# Side-chain preferences of a minibinder for a Candidatus Fimimonas ATP/GTP-binding protein

Target sequence: MKSNVFCLQDADFTRTAVIGCPGSGKTTFSNNLQEILHRRAIHLDKVLWAANWKMLDYEKRVEIHNNIICQDSWLIDGMWKSHLADRFKRATLVFFLDFRRSLCLYRAVKRRVRYSGKQREDIADGCLEKLDGYFLKYIWTFRKKVRPVILSLMEENPQIKVIRLTSPKEAQRFLRQLSQLYR

Starting minibinder sequence: MELKEFEIDKENAKVEWAEIEDRNGNEWAFAIFGYDDDGDIEFYMAAINLKTGKVYEISPDDDFDYFFE

Predicted structure:
């Protein structure tokens, strides 16, 4: 019984999580929520990384994550699967951007392949060669390896409202409706 | 919704990434091909049935999960 009838006027956005596969547009969606709800969006992928492309060590990442989710109010986007349960238990609302993996992969690759000019001598095959094969495999296998964890958490926490959005059009439509309500 | 059969330009396209999965008793390769289109970097995605060698184009609008899950 995970198919919930959702009334937008009854939604509790106090502690809102935005989750989904890379390439689903979590950051864009949470930035739109930030503007509509007047709440700062926290992007886990940014706050868990140090400068110079290094991920913070595990204990520091846990500390940062716990400090954020223990606050009374938050808007967080990000996956970090191993600690997703902690966010679910604290969340009042979860957005699950459950998009097709072909779309997510396409968008991830397209972001890396944005070049404007034929004059750019440094843009040839290098853009595609800079794609991390592990990252692409993560996107491709997300539906098999990560999505079941999300679904299990939804079953374990039926008191948490989860809004599952399955396409960019559905997500855009939801944001327009929410914006109209919060005018 | 059927996959659209496709011919790879082996001389001008390079495999940038590929992953192999078993689906419906067949091994499939999902691949990203990169190519230079008159100075612009472009790409396409394809599914390859490894038993038959047939290649099908994948677009972000296609519902491929039926064939790959």
């Amino acid at each position: 019984m995970k198919s919930n009838v959702f009334c937008l006027q009854d939604a509790d956005f106090t502690r809102t999580a935005v989750i989904g596969c890379p390439g689903s547009g979590k950051t864009t969606f949470s930035n739109n929520l930030q503007e509509i709800l007047h709440r700062r969006a926290i992007h886990l992928d940014k706050v868990l990384w140090a400068a110079n492309w290094k991920m913070l060590d595990y204990e520091k990442r846990v500390e940062i994550h716990n400090n954020i989710i223990c606050q009374d109010s938050w808007l967080i986007d990000g996956m970090w699967k191993s600690h997703l349960a902690d966010r679910f238990k604290r969340a009042t609302l979860v957005f699950f951007l459950d998009f097709r993996r072909s779309l997510c992969l396409y968008r991830a690759v397209k972001r890396r392949v944005r070049y404007s000019g034929k004059q750019r001598e440094d843009i040839a095959d290098g853009c595609l060669e800079k794609l991390d094969g592990y990252f692409l495999k993560y996107i491709w296998t997300f539906r098999k390896k990560v999505r079941p964890v999300i679904l299990s958490l939804m079953e374990e926490n039926p008191q948490i409202k989860v809004i599952r959005l399955t396409s960019p059009k559905e997500a855009q439509r939801f944001l327009r409706q929410l914006s109209q309500l919060y005018r | 919704m059927e996959l659209k059969e496709f011919e790879i330009d082996k001389e001008n396209a390079k495999v940038e990434w590929a992953e192999i999965e078993d689906r419906n008793g067949n091994e499939w390769a999902f691949a990203i091909f990169g190519y230079d289109d008159d100075g612009d970097i472009e790409f396409y995605m394809a599914a390859i049935n490894l038993k038959t060698g047939k290649v099908y184009e994948i677009s972000p609008d296609d519902d491929f999960d039926y064939f790959f899950e």

The target was an ATP/GTP-binding protein from Candidatus Fimimonas, possibly a single domain of it. Its largely helical site combined hydrophobic residues (L105, Y106, V109, V113, L136, W140) with basic ones (R101, K137, R143). The 69-residue binder met this surface with three strands and its C-terminal loop.

None of these binders was made or assayed; all structures and binding effects were computed. Each mutant was built from and compared with the current lead, initially the starting design. All swaps were in the binder.

## 1. K14→R + W17→F + I32→M + E69→D

Binder W17 rested against target L136 and W140, and E69 formed a salt bridge with target R143. K14 grazed target D125, as I32 did target V109 and L136. The mutant was predicted to be strongly affinity-reducing. No reliable complex emerged, and no single swap could be blamed.

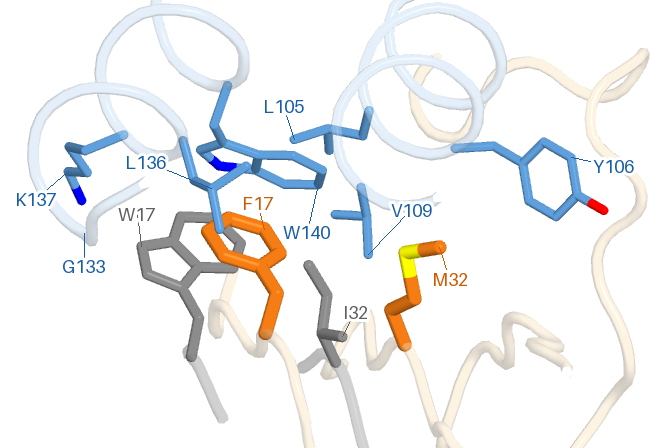
W17→F + I32→M near target V109, L136 and W140, with old side chains gray, new ones orange and target residues blue. The close-ups each come from a single predicted structure, whose polar contacts are dashed; only those that persist from model to model count as bonds in the text.

## 2. K14→I + D65→L + F68→V + E69→D

Binder D65 paired with target R101 and R143, and E69 with the latter. F68 touched target W140, while K14 skimmed target D125. With these swaps, predicted binding weakened sharply. The binder found no definite placement, possibly because the loop had lost charge pairing.

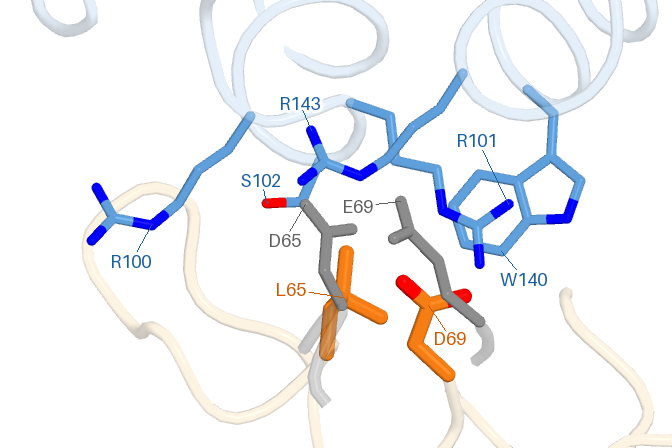
D65→L + E69→D, overlaid on the earlier pose beside target R101, W140 and R143.

## 3. I32→D

I32, on the binder's second strand, only brushed target V109 and L136. In summary, I32→D was a major predicted setback. No dependable pose remained, plausibly because a carboxylate is costly to bury beside hydrophobic side chains.

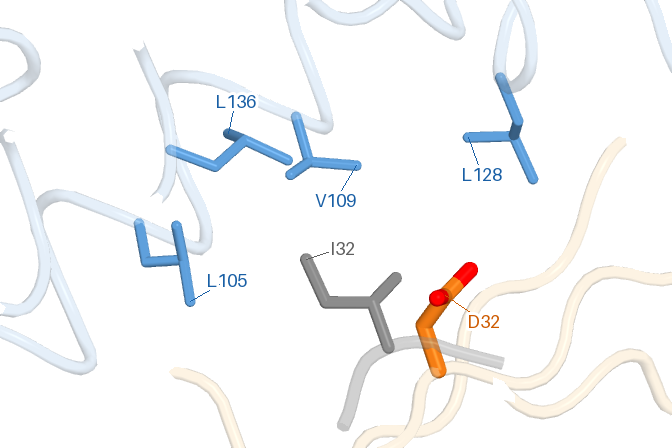
I32→D, overlaid on the earlier pose near target L105, V109 and L136.

## 4. E42→Q

E42, on the third strand, had no lasting contact with the target. When E42→Q was applied, binding was expected to persist about unchanged, and the swap was not kept. Glutamine likewise found no steady partner. Binder I41 lost target I123 and binder D63 lost target R100, apparently at little cost.

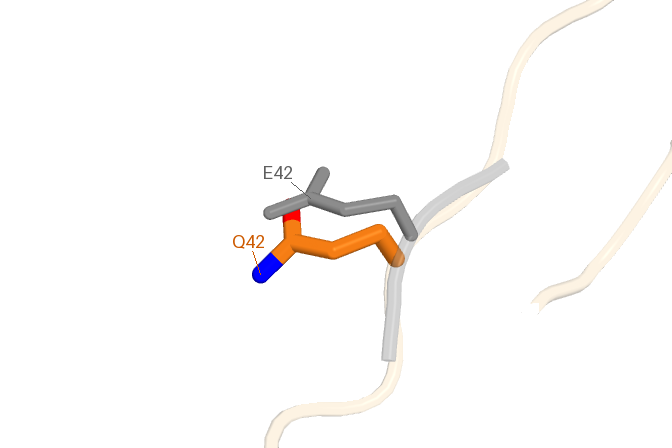
E42→Q, with no target residue close enough to be drawn.

## 5. D65→W

In the binder's loop, D65 bridged target R101 and R143. The computed outcome of D65→W was a greatly destabilized complex. No clear pose was obtained, probably because a bulky, neutral ring could not replace an acid between two arginines.

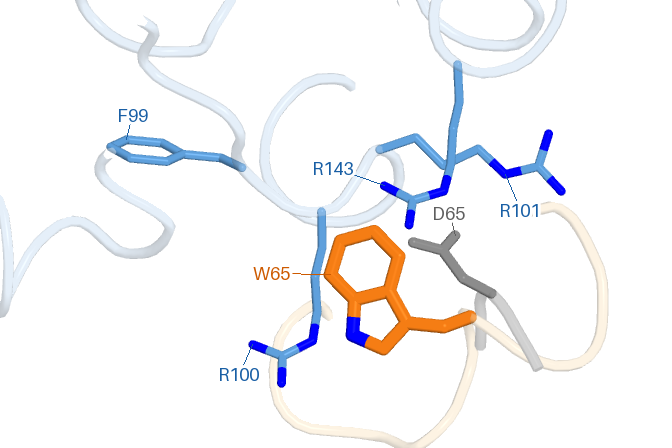
D65→W, overlaid on the earlier pose beside target R101 and R143.

## 6. E16→Q

E16, on the first strand, lay against target L128. The mutant was classed as roughly affinity-neutral in prediction and was set aside. Q16 touched target C127 and L128, and a few contacts changed elsewhere. The charge seemed dispensable in this pose.

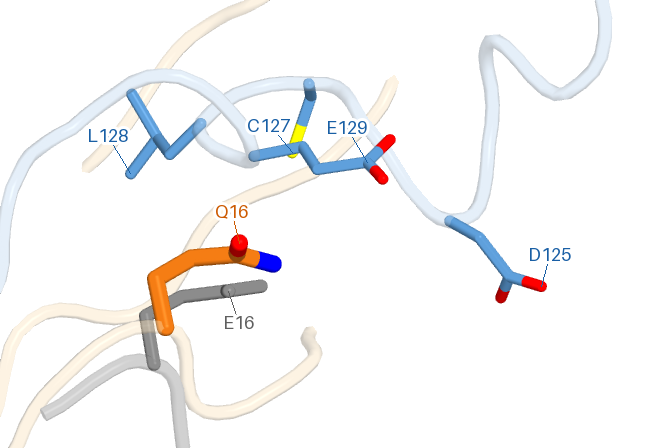
E16→Q near target C127 and L128.

## 7. F30→V

The ring of F30, on the second strand, contacted target L105 and W140. With F30→V, predicted binding improved greatly, and this mutant became the current lead.

V30 retained only target W140, and the binder shifted. Binder A18 now met target G133 and K137, and binder I20 also reached that lysine. Meanwhile, E16 left target L128, and W17 left target L136 and W140. The smaller side chain may have let the strands settle more favorably against the helices.

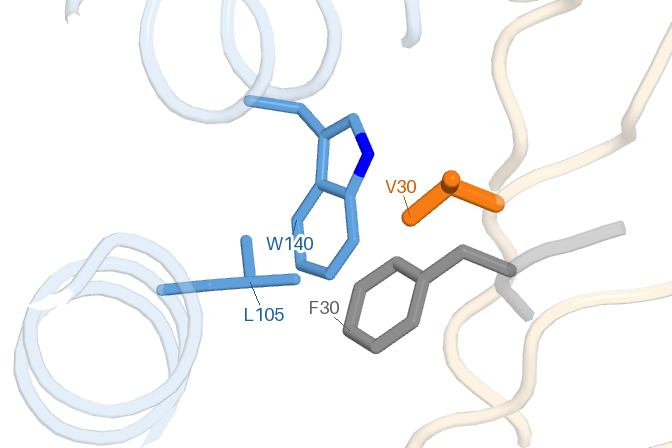
F30→V beside target L105 and W140.

## 8. D65→H

D65 still formed salt bridges with target R101 and R143. D65→H amounted to a severe predicted setback. The complex could not be placed reliably. Histidine is polar but mostly uncharged, so the result again suggested a need for an acid.

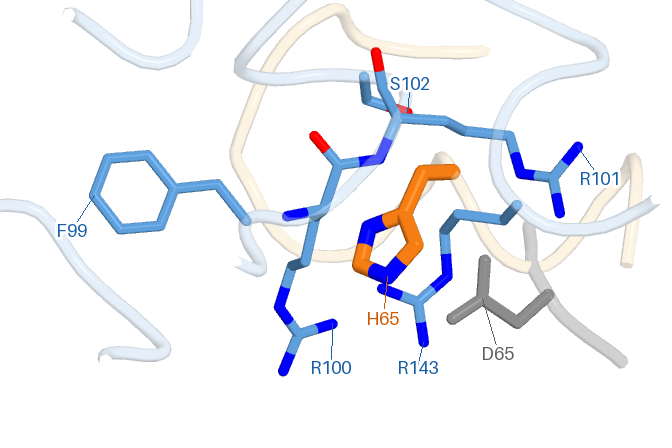
D65→H, overlaid on the earlier pose near target R101 and R143.

## 9. A18→T + M45→W + S59→T + D62→S

Binder A18 sat against target G133 and K137, and M45 against target L105 and Y106. S59 grazed target S102, with which D62 made a backbone hydrogen bond. When these swaps were applied, binding was expected to weaken greatly. No convincing arrangement emerged; crowding at positions 18 or 45 was a possible cause.

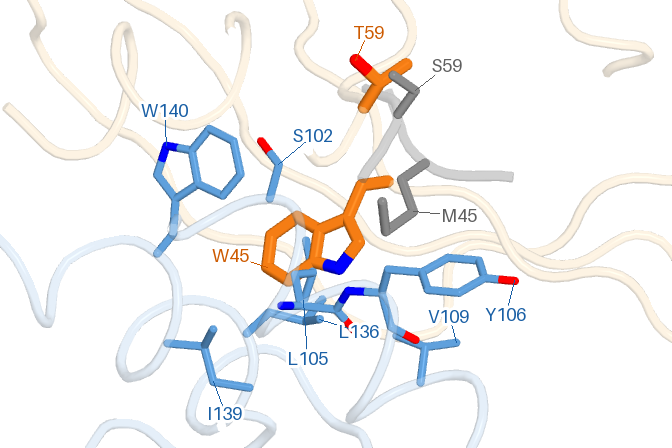
M45→W + S59→T, overlaid on the earlier pose near target S102, L105 and Y106.

## 10. E16→Y

In the current lead, E16 lightly touched target L131, D132, G133 and L136. The modelled outcome of E16→Y was strong destabilization of the complex. Y16 contacted target L128 and the pose moved, suggesting that the ring, unlike the earlier glutamine, disturbed the binder's seating.

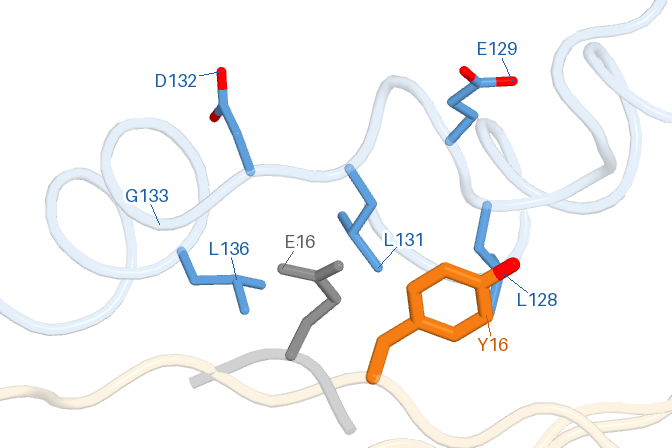
E16→Y near target L128, L131 and G133.

## 11. M45→I

M45, on the third strand, leaned on target L105 and Y106. The prediction classed this mutant as strongly affinity-reducing. I45 kept both partners and added target V109, but binder I20 lost target K137 and binder I32 exchanged target L105 for L131. A branched side chain may have fitted less well than flexible methionine, although the contacts alone did not explain so large a loss.

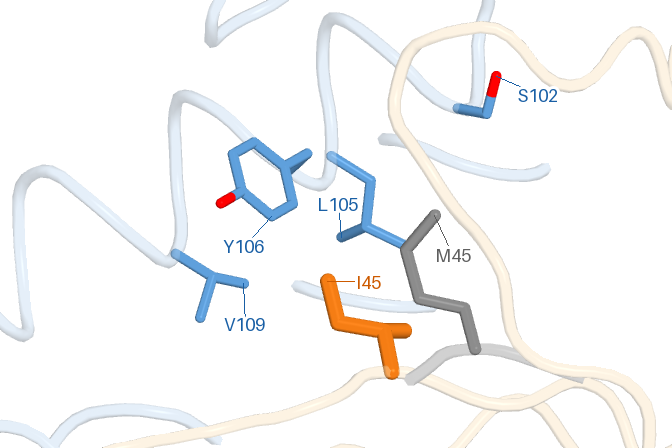
M45→I beside target L105, Y106 and V109.

## 12. I32→V

I32 was by now nestled among target L105, V109 and L136. With I32→V, modelled binding weakened substantially. V32 held only target V109, and the pose shifted: binder A18 and I20 lost the contacts gained with F30→V, while E16 and W17 re-engaged. Isoleucine's extra carbon probably helped fill this hydrophobic patch.

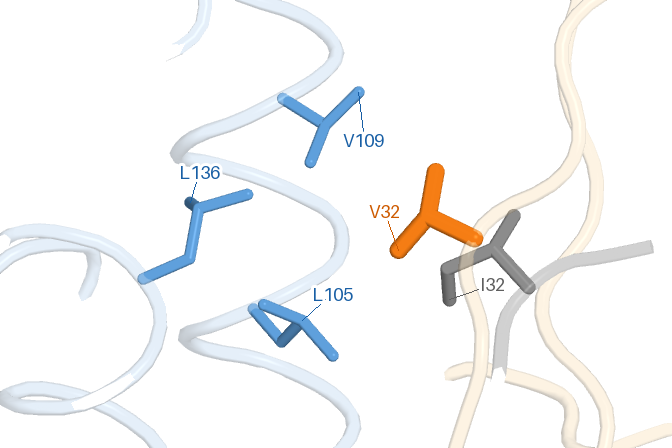
I32→V among target L105, V109 and L136.

## 13. E16→G + A18→K + E19→Q + D61→S

Binder A18 contacted target G133 and K137, and E19 made a backbone hydrogen bond with that lysine. E16 skimmed the target around L131, and D61 grazed target R100. Overall, the swaps were a large predicted setback. No trustworthy pose resulted. A long cation at position 18 may have suited target K137 poorly, though its effect was not isolated.

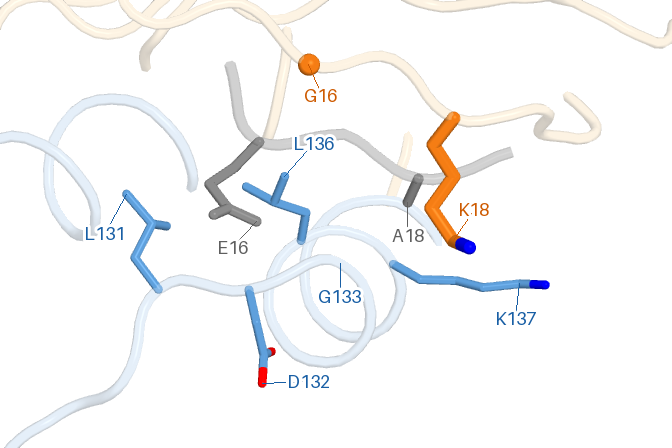
A18→K + E16→G, overlaid on the earlier pose near target L131, G133 and K137.

## 14. E19→K + I41→K + D62→F + Y66→K

Binder E19 and D62 made backbone hydrogen bonds with target K137 and S102, respectively. I41 touched target V113, and binder Y66 had no steady partner. When the swaps were applied, binding was expected to strengthen, and all four joined F30→V in the current lead.

K19 and K41 only brushed their predecessors' partners, while F62 kept the backbone bond. Binder S59 and P60 gained backbone bonds to target S102, and E16 settled on target L131, although E69 lost its salt bridge to target R143. Better seating of the loop may have contributed, but no individual swap could be credited.

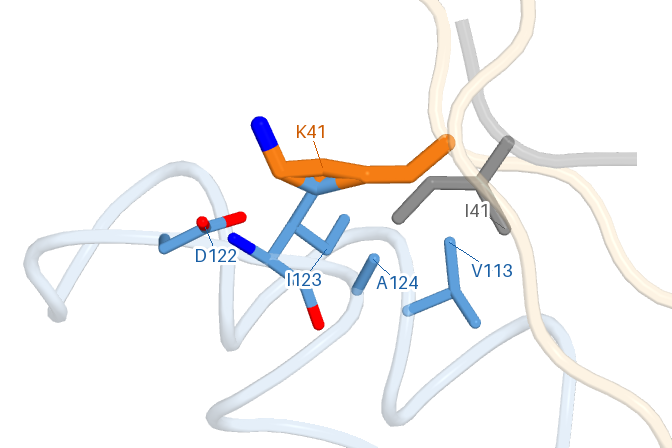
I41→K near target V113 and I123.

## 15. K14→D + A18→V + K41→N + F43→K

Binder F43 lay among target Y106, V109, K110 and V113, and A18 against target G133 and K137. K41 grazed target V113, while binder K14 lacked a stable contact. The mutant was computed to be strongly affinity-reducing. Its placement was unresolved; putting a charge where the F43 ring had been was one plausible cause, and enlarging A18 another.

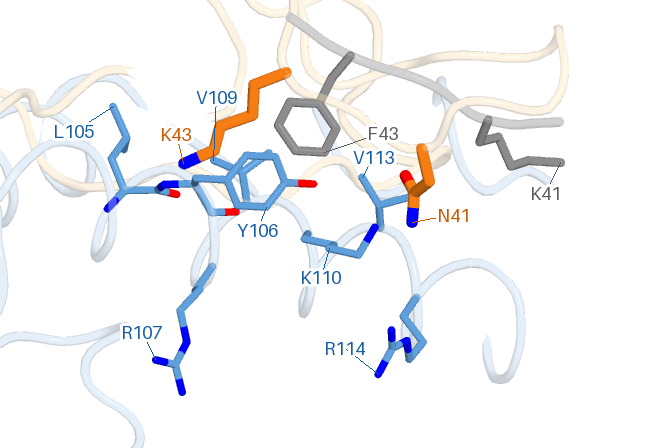
F43→K + K41→N, overlaid on the earlier pose near target Y106, V109, K110 and V113.

## 16. F64→T

The loop residue F64 rested on target R101, S102 and W140. With F64→T, predicted binding weakened. T64 still touched target W140 and hydrogen-bonded to target R101, but binder I20 lost target K137 and T141, and binder I32 lost target L105. The new polar bonds apparently did not repay the lost packing.

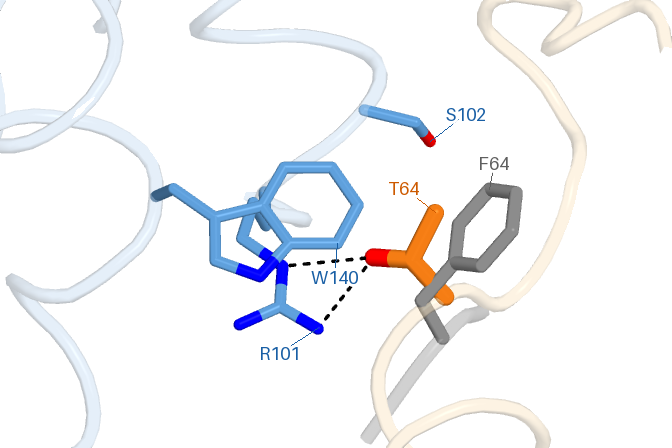
F64→T beside target R101, S102 and W140.

## 17. E69→Q

The binder's terminal E69 paired with target R101, touched target R143 and K144, and hydrogen-bonded to the latter's backbone. E69→Q was, in sum, a major predicted setback. No well-defined complex remained. Since glutamine is similar in size, the missing charge was the likely cause.

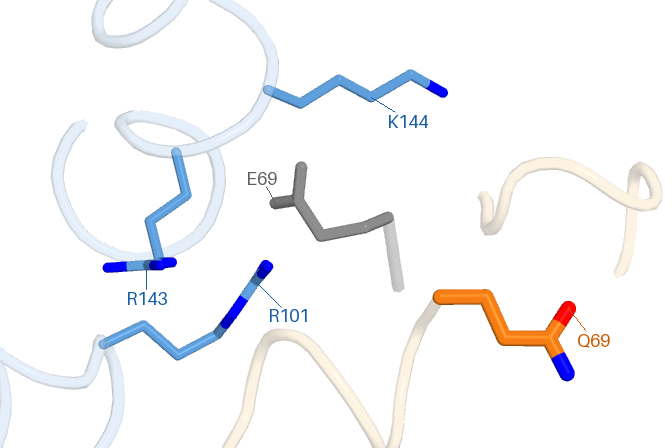
E69→Q, overlaid on the earlier pose near target R101, R143 and K144.

## 18. A18→V

A18 fitted against target G133 and K137. The predicted outcome of A18→V was a much less stable complex. V18 additionally reached target L136, but binder I20 lost target T141 and binder F64 lost target R101. Valine was probably too large for this close approach of strand to helix.

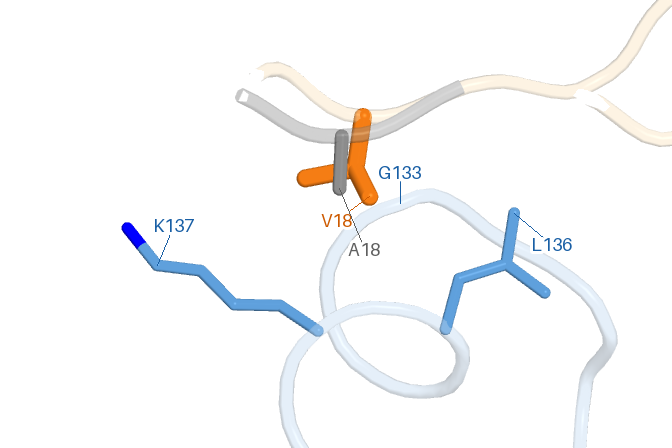
A18→V against target G133, L136 and K137.

## What the target wanted from a binder

The best design was mutant 14, which carried E19→K + F30→V + I41→K + D62→F + Y66→K and was predicted to bind far better than the start.

Final sequence: MELKEFEIDKENAKVEWAKIEDRNGNEWAVAIFGYDDDGDKEFYMAAINLKTGKVYEISPDFDFDKFFE

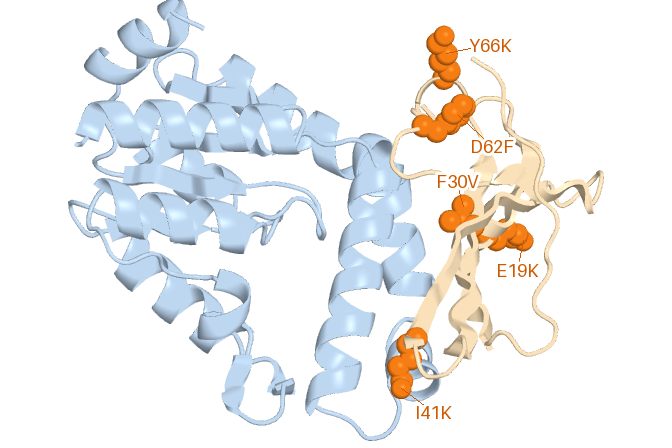
The final complex, with the target pale blue, the binder pale orange and side chains that differ from the start as orange spheres.

The predictions favored a closely fitted hydrophobic face on the binder's strands: alanine at 18 opposite target G133, valine rather than phenylalanine at 30 against target W140, isoleucine at 32 among target L105, V109 and L136, and methionine at 45 beside target Y106. Binder I20 and F43 extended this face, although neither was varied alone.

In the loop, they favored acids at 65 and 69 facing the patch formed by target R101 and R143, and an aromatic ring at 64. Backbone bonds from binder positions 59, 60 and 62 to target S102 accompanied the best result. The changes to avoid were neutralizing either acid, enlarging A18, shortening or charging I32, branching position 45, and placing tyrosine at 16.